A nanobody against a Sel1 repeat protein

The target was a Sel1 repeat protein from Spirochaetota, or possibly one domain of it: MIKKGNDKKRTVDSKTRVQLIRKGNEFFTEGNIPAAEKIFLTTDYKDGLVRLGDYYMGKSDIEKACDMYFKSENSSKIEEFCKYSAKVIQKWLKDDDDDAVVDKIIITK

The starting binder was a nanobody, numbered sequentially rather than by an antibody scheme: QVQLVESGGGSVQAGGSLRLSCAASGRISKKVLYAWFRQAPGKERENVAVILNSSTSTYYAESVKGRFTISRDNAKNTVYLQMNSLKPEDTAVYYCAAIYLSSIRSSSSGDNYYWGQGTQVTVSS

Co-folded model of the target and the binder:
Amino acid sequence: MIKKGNDKKRTVDSKTRVQLIRKGNEFFTEGNIPAAEKIFLTTDYKDGLVRLGDYYMGKSDIEKACDMYFKSENSSKIEEFCKYSAKVIQKWLKDDDDDAVVDKIIITK
Amino acid sequence: QVQLVESGGGSVQAGGSLRLSCAASGRISKKVLYAWFRQAPGKERENVAVILNSSTSTYYAESVKGRFTISRDNAKNTVYLQMNSLKPEDTAVYYCAAIYLSSIRSSSSGDNYYWGQGTQVTVSS
């Protein structure tokens, strides 16, 4: 008689994921951001990722804030971040254009 | 230092399509956000689309949603803007811009962003 094949184990179920997210939220509240971040990334907890984005924005860590918002796939937060970024670039382009005009006037004799 | 060169502009009839390219050269050692801007005559530059160099996530201005697609090819260090269903109001000089994410909160430009000379797009009826 042919022997059995291998049984498949199930991956982490939804109850275990919920418990991990609760632990991640506890870490976030306690200020243990690295632990919270690891959990939120592992569980793909979108609301947690948005909260990390907001946290990093408040710390002026724009690179991490962007990474969290884009991984959250929250279109409202991504739109806000991109509009802010576009306004910064637009202001810098205008400031540089204005400075170039002033420099030409001063340099030209 | 990063240099940006746009290409692919030209004249097309309304309803037509164009594909713009933005080739980036030089060393990119930080996360960069790429954006397309356009400037129509007598108007200020406006953002058209944004893409992060480490992600497929994108943003579009409302006036171009569903018609324009931004994409990137990291192997070629190139960003694209596919423009479909073109309208006369899309006529503008199109600029590619790049900004280091670490610089976005800065009050001064310094060497924290780059932009090209632009490429003309003309859409006639």
């Amino acid at each position: 008689m042919i022997k059995k094949g291998n049984d498949k184990k199930r991956t982490v179920d939804s109850k275990t994921r919920v418990q991990l997210i609760r632990k991640g939220n506890e870490f976030f509240t306690e200020g243990n951001i690295p632990a919270a971040e690891k959990i939120f990334l592992t569980t793909d907890y979108k609301d947690g990722l948005v909260r990390l984005g907001d946290y990093y924005m408040g710390k002026s860590d724009i690179e991490k804030a962007c990474d969290m918002y884009f991984k959250s796939e929250n279109s409202s937060k991504i739109e806000e971040f991109c509009k802010y970024s576009a306004k910064v670039i637009q202001k810098w382009l205008k400031d540089d254009d204005d400075d170039a005009v002033v420099d030409k006037i001063i340099i030209t004799k | 230092q990063v240099q940006l060169v746009e290409s692919g502009g030209g004249s097309v009839q309304a309803g037509g399509s164009l594909r713009l390219s933005c080739a980036a050269s030089g060393r990119i050692s930080k996360k960069v956000l790429y954006a397309w801007f356009r400037q129509a005559p007598g108007k200020e530059r406006e953002n058209v689309a944004v893409i992060l160099n480490s992600s497929t996530s994108t943003y579009y201005a409302e006036s171009v949603k569903g018609r324009f697609t931004i994409s990137r090819d990291n192997a070629k260090n190139t960003v694209y803007l596919q423009m479909n269903s073109l309208k006369p109001e899309d006529t503008a000089v199109y600029y590619c811009a790049a900004i280091y994410l670490s610089s976005i909160r800065s009050s001064s430009s310094g060497d924290n962003y780059y932009w090209g000379q632009g490429t003309q797009v003309t859409v006639s009826s």

The site was a helical surface where the target's hydrophobic C66, F70, C82, A86, I89, W92 and L93 accompanied the acidic E63, E79, D96 and D97. The binder's CDR2 loop met target C66, F70, E79 and C82, while CDR3 reached from target I62 to D96. Binder framework residues, including F37, R45 and W115, covered the target between A86 and D97. All structures and outcomes here were computed, and none was measured in an assay.

The first mutation was S103L, in CDR3, and the predicted hold on the target became tighter. Serine and leucine both only grazed target W92, so the direct contacts did not explain the gain. Elsewhere, binder F37, V50 and L52 picked up target L93, A86 and F81, respectively, while the losses included a hydrogen bond from binder E44 to target Q90. This design became the current lead.

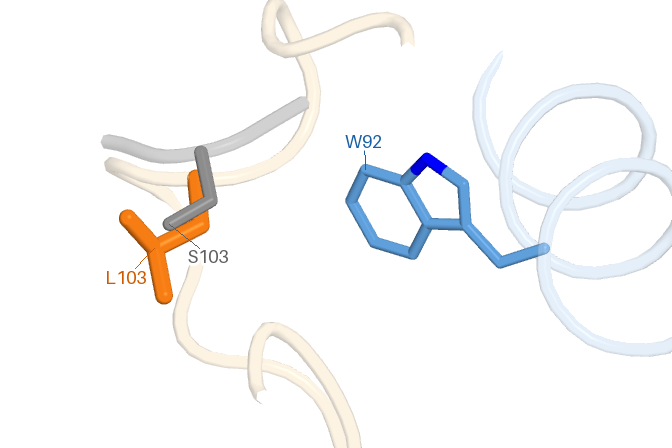
S103L beside target W92, with the old side chain gray, the new one orange and target residues blue. Dashes in these pictures mark polar contacts in a single prediction; the text counts only contacts that most of the models share.

For the A97W design, the predicted strength of binding shrank sharply. The alanine, at the base of CDR3, had made no consistent target contact, and with tryptophan the binder could not be placed reliably. A bulky indole may have crowded the loop or the interface. Alanine was retained.

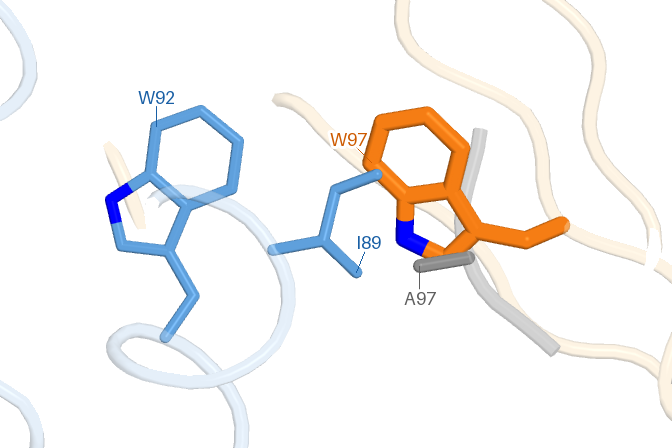
A97W with target I89 and W92.

When I104V and S106N were tried together, modelled binding dropped steeply. Binder I104 had rested against target Y84 and S85, whereas S106 had only brushed target W92. Valine is a carbon shorter and may have left that surface underfilled, but the pose was uncertain and asparagine could also have been responsible. Neither mutation was kept.

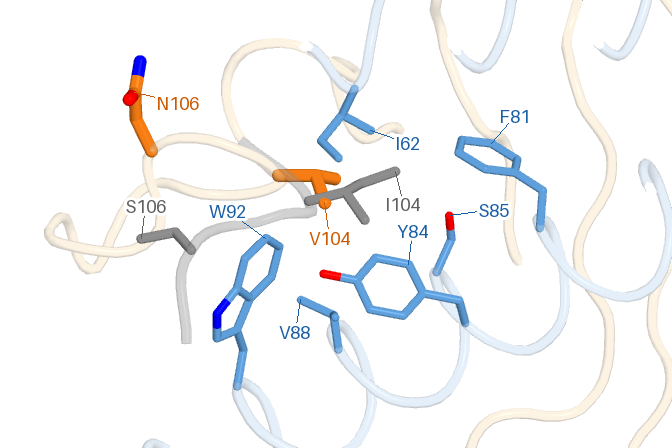
I104V and S106N with target I62, F81, Y84, S85, V88 and W92.

For L52P with Y59G, both in CDR2, the prediction was worse. Binder L52 had lain against target C66 and F81, and Y59 against target E79, C82 and K83. No dependable pose emerged for the new design, which was dropped. Proline restricts the backbone and glycine removes the whole side chain, so either could have undermined this packing.

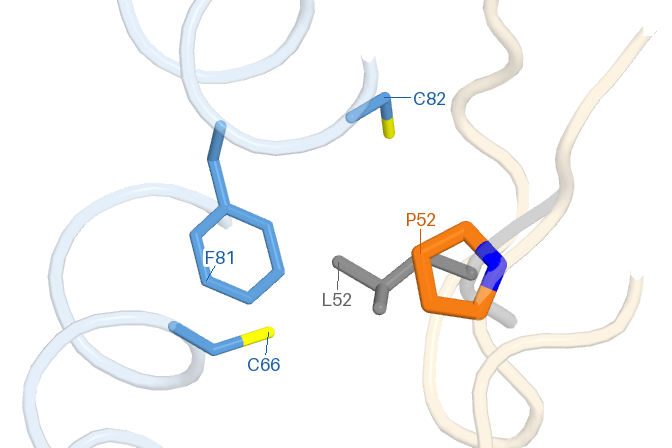
L52P laid onto the earlier design's pose, with target C66, F81 and C82.

L103E yielded a binder predicted to be equivalent to the current lead. Glutamate, like leucine, only skimmed target W92. Tolerance of a charge suggested an exposed position, and argued against hydrophobic burial as the reason leucine had improved on serine. Leucine stayed.

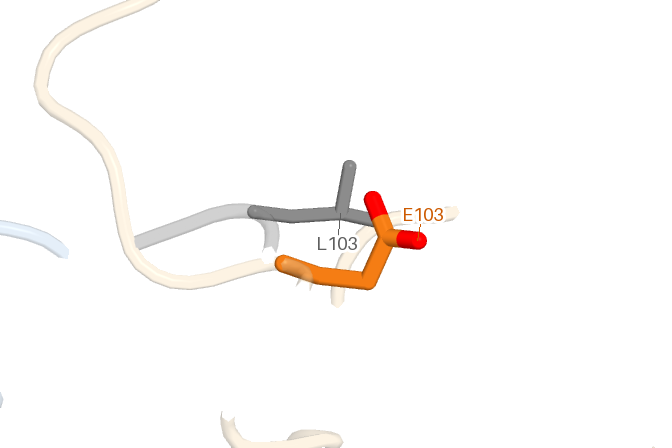
L103E, with no target residue close enough to be drawn.

With T56H and S108N in place, computed binding was weaker than for the current lead, which stood. Binder T56 had been at the margin of target F70 and I78, and S108 at the margin of target W92. Both replacements were larger and might have caused crowding, but the complex was too poorly defined to show a cause.

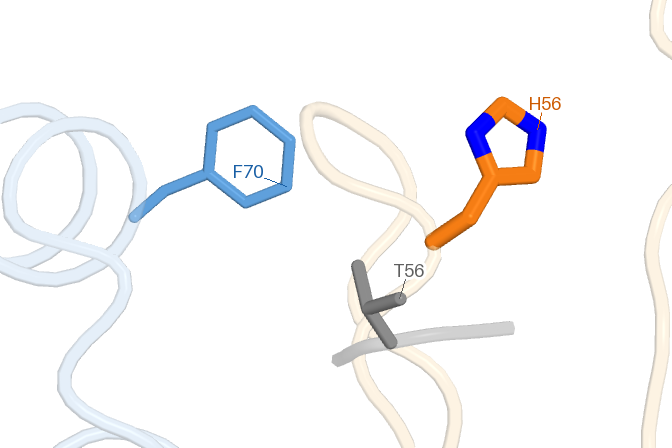
T56H laid onto the earlier design's pose, with target F70.

The mutation I104K made the predicted hold looser and was discarded. Isoleucine had packed against target Y84 and S85, while the lysine design found no well-defined pose. This single mutation suggested a preference for a nonpolar side chain at binder position 104, since burying an ammonium group without an acidic partner costs it favorable contact with water.

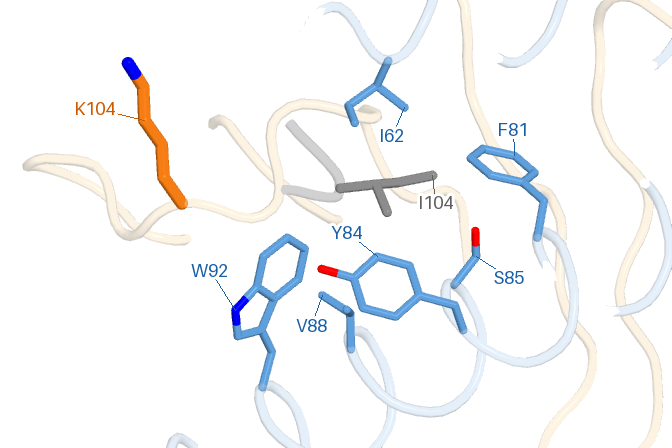
I104K with target I62, F81, Y84, S85, V88 and W92.

For the design carrying T58A and L101I, the predicted strength of binding grew. Alanine gave up threonine's faint contact with target I78, E79 and C82. At binder position 101, leucine had met target C66 and F81, whereas isoleucine met I62 and C66. Binder S57 also gained target F70, and binder I104 gained target V88. Branching closer to the backbone may have suited this nonpolar patch, although neither mutation was tested alone. Both entered the current lead.

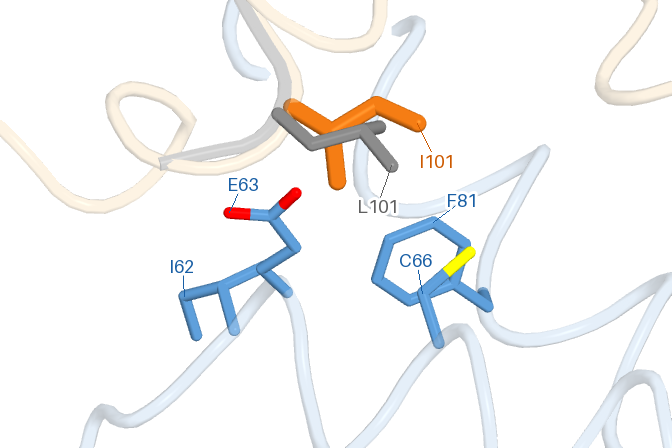
L101I with target I62, E63, C66 and F81.

When I104L, S108G and Y113L were combined, modelled binding rose. Binder residue 104 went from contacting target F81, Y84, S85 and V88 to contacting S85 and I89. Binder G108 made a backbone hydrogen bond to target W92, which serine had scarcely reached, perhaps because glycine let the loop turn more freely. Binder L113 kept target W92 and added I89, giving up tyrosine's packing against L93 and hydrogen bond to D96. A salt bridge also formed between binder K31 and target E63. The credit could not be divided, and all three mutations were carried forward.

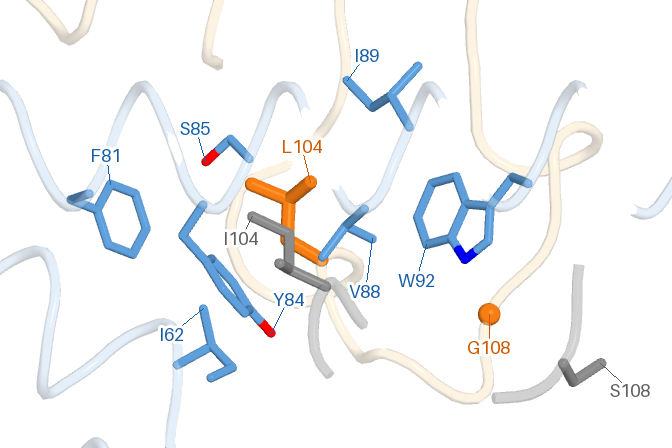
I104L and S108G with target F81, Y84, S85, V88, I89 and W92.

For R105S, the prediction was no difference. The arginine had only fringed target Y84, V88 and W92, and serine made no lasting contact. The long, charged side chain apparently contributed little in this design, though it remained in the current lead.

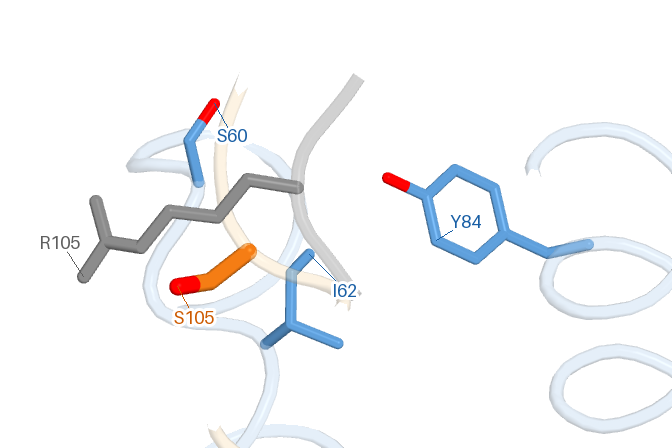
R105S with target S60, I62 and Y84.

S102R gave a binder expected to match the current lead. Both serine and arginine lay against target E63. Despite the opposite charges, no salt bridge appeared there, possibly because water competed well for an exposed pair. The mutation was not adopted.

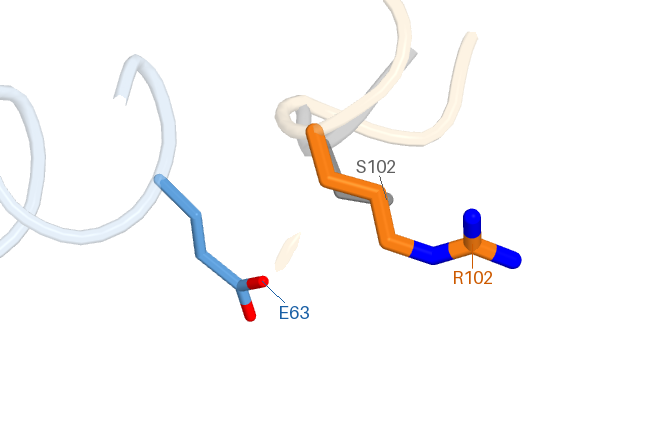
S102R beside target E63.

With G110A and L113A in place, predicted binding was stronger than for the current lead. Binder G110 had hardly touched target W92 and D96, but alanine settled against W92 and L93 and made a backbone hydrogen bond to D96. Shortening binder residue 113 surrendered its packing against target I89 and most of its contact with W92. Meanwhile, binder I99 gained target I89 and binder R105 made a backbone hydrogen bond to target W92, although binder K31 lost its salt bridge. Adding a methyl group at one position and removing bulk at another may have reseated the loop around the tryptophan. The pair joined the current lead.

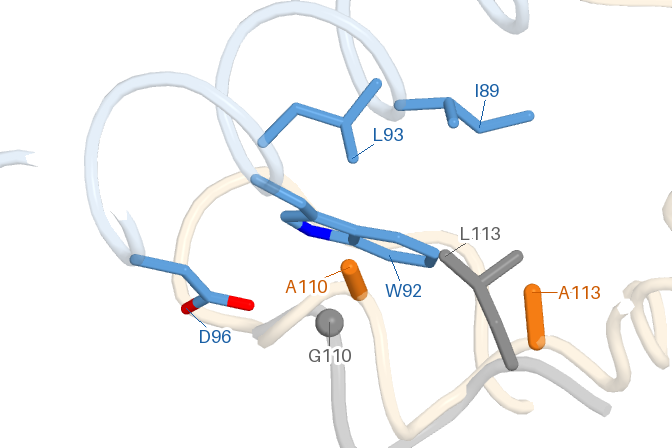
G110A and L113A with target I89, W92, L93 and D96.

The mutations R105F and A110H loosened the predicted hold. Binder F105 lost the backbone hydrogen bond to target W92 and only glanced off Y84 and V88. Binder H110 kept target L93 but lost the packing against W92 and the backbone bond to D96. Binder S106 also lost its backbone bond to target K91. One or both rings probably kept the loop from approaching the helix closely, and the design was set aside.

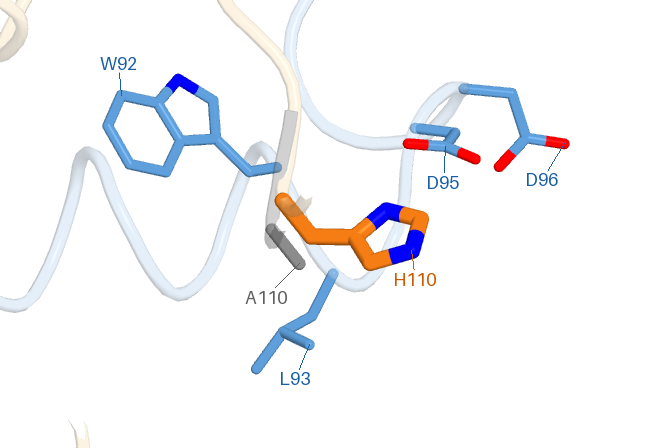
A110H with target W92, L93, D95 and D96.

For N53G with S57G, the computed strength of binding persisted. Binder residue 53 largely withdrew from target F70 and I78, and residue 57 released target S75 and I78. The hydrogen bond between the backbones of binder residue 57 and target E79 survived, as it required no side chain. These small polar side chains seemed dispensable, but the current lead was left unchanged.

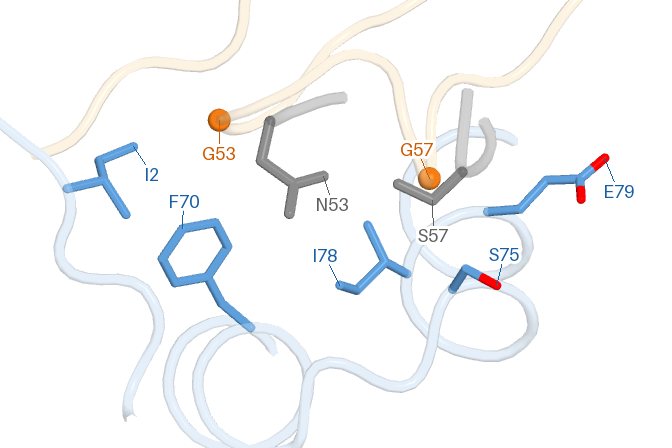
N53G and S57G with target F70, S75, I78 and E79.

When Y59F and A113G were tried, modelled binding fell. Phenylalanine preserved tyrosine's contacts with target C82, K83 and A86 and added E79, while binder residue 113 stayed at the edge of target W92. These local contacts did not explain the decline. Farther away, amid other shifts, binder L33 lost target F81 and S85. Either the missing hydroxyl or a more flexible loop could have mattered, and neither mutation was kept.

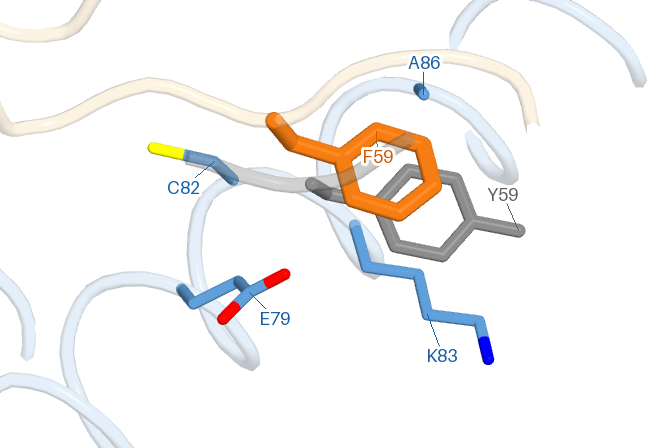
Y59F with target E79, C82, K83 and A86.

For L104Y with S106H, the prediction was worse. Binder L104 had by now been lying against target F81, S85 and V88. Tyrosine left F81, spread over target I62, Y84, S85, V88 and W92, and hydrogen-bonded to S85. Binder residue 106 exchanged its backbone bond to target K91 for hydrogen bonds to Y84 and W92, and binder I99 lost target I89. The larger residues may have displaced a loop that already fitted, so that broader contact brought no benefit. The current lead stood.

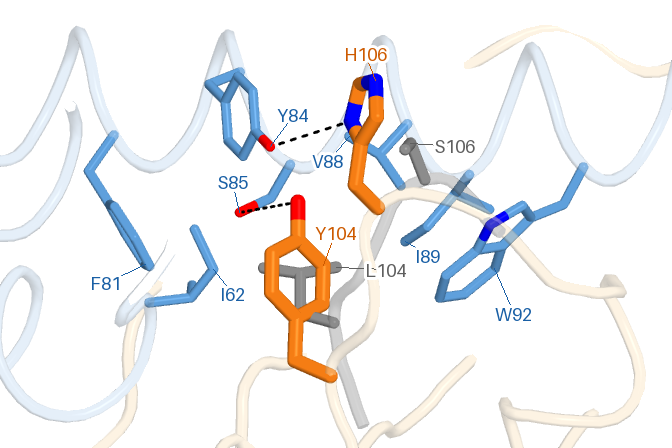
L104Y and S106H with target I62, F81, Y84, S85, V88, I89 and W92.

S57G and S109G together yielded a binder predicted to equal the current lead. Binder G57 again shed target S75 and I78 while holding the backbone bond to E79. Binder G109 lost serine's hydrogen bond to target D96, which may have been worth little more than a bond to water. Both serines were retained.

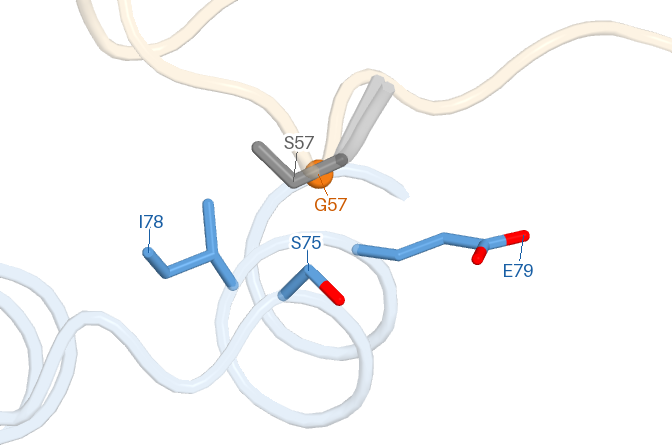
S57G with target S75, I78 and E79.

With Y59E in place, predicted binding was weaker than for the current lead. Glutamate still met target C82 and K83, but it lost A86 and brought a negative charge close to target E79. Repulsion and the loss of the ring's broad surface were both plausible causes, and the nearby lysine evidently did not compensate. Tyrosine stayed.

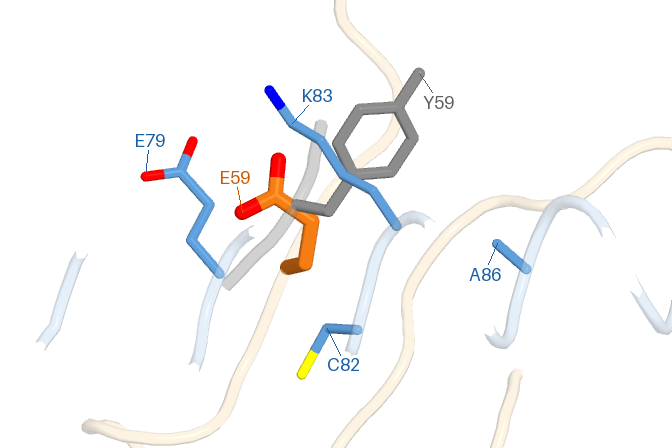
Y59E with target E79, C82, K83 and A86.

The best design overall differed from the start by T58A, L101I, S103L, I104L, S108G, G110A and Y113A. It had a confidently modelled interface and was predicted to bind far better than the starting nanobody: QVQLVESGGGSVQAGGSLRLSCAASGRISKKVLYAWFRQAPGKERENVAVILNSSTSAYYAESVKGRFTISRDNAKNTVYLQMNSLKPEDTAVYYCAAIYISLLRSSGSADNAYWGQGTQVTVSS

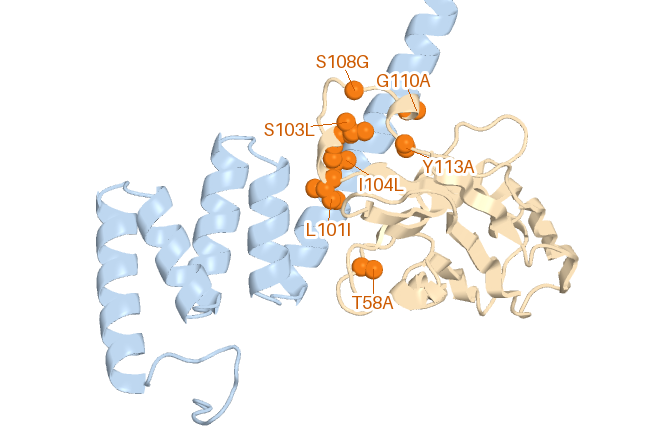
The final complex, with the target pale blue, the binder pale orange and side chains that differ from the start shown as orange spheres.

The predictions favored a binder that covered this target's helices with nonpolar side chains of moderate size. Binder I101 met target E63, C66 and F81, binder L104 met target F81, S85 and V88, and binder L52 met target C66, F70 and I78. Tyrosine was favored at binder position 59, across target C82, K83 and A86. Binder L33, F37, V50, I99 and W115 supplied further packing, although they were never varied.

Around target K91, W92 and D96, the predictions favored a close-fitting CDR3, with backbone hydrogen bonds from binder residues 105, 106 and 110, glycine at 108, and alanine at 110 and 113. Binder positions 53, 57, 102, 103 and 109 tolerated the substitutions tried on the way without an obvious need for a particular side-chain contact. The clearest things to avoid in the binder were great bulk at 97, a positive charge at 104 and an acid at 59. Paired mutations also cautioned, less specifically, against rings at 104, 105, 106 and 110, valine at 104, proline at 52, and glycine at 59 or 113.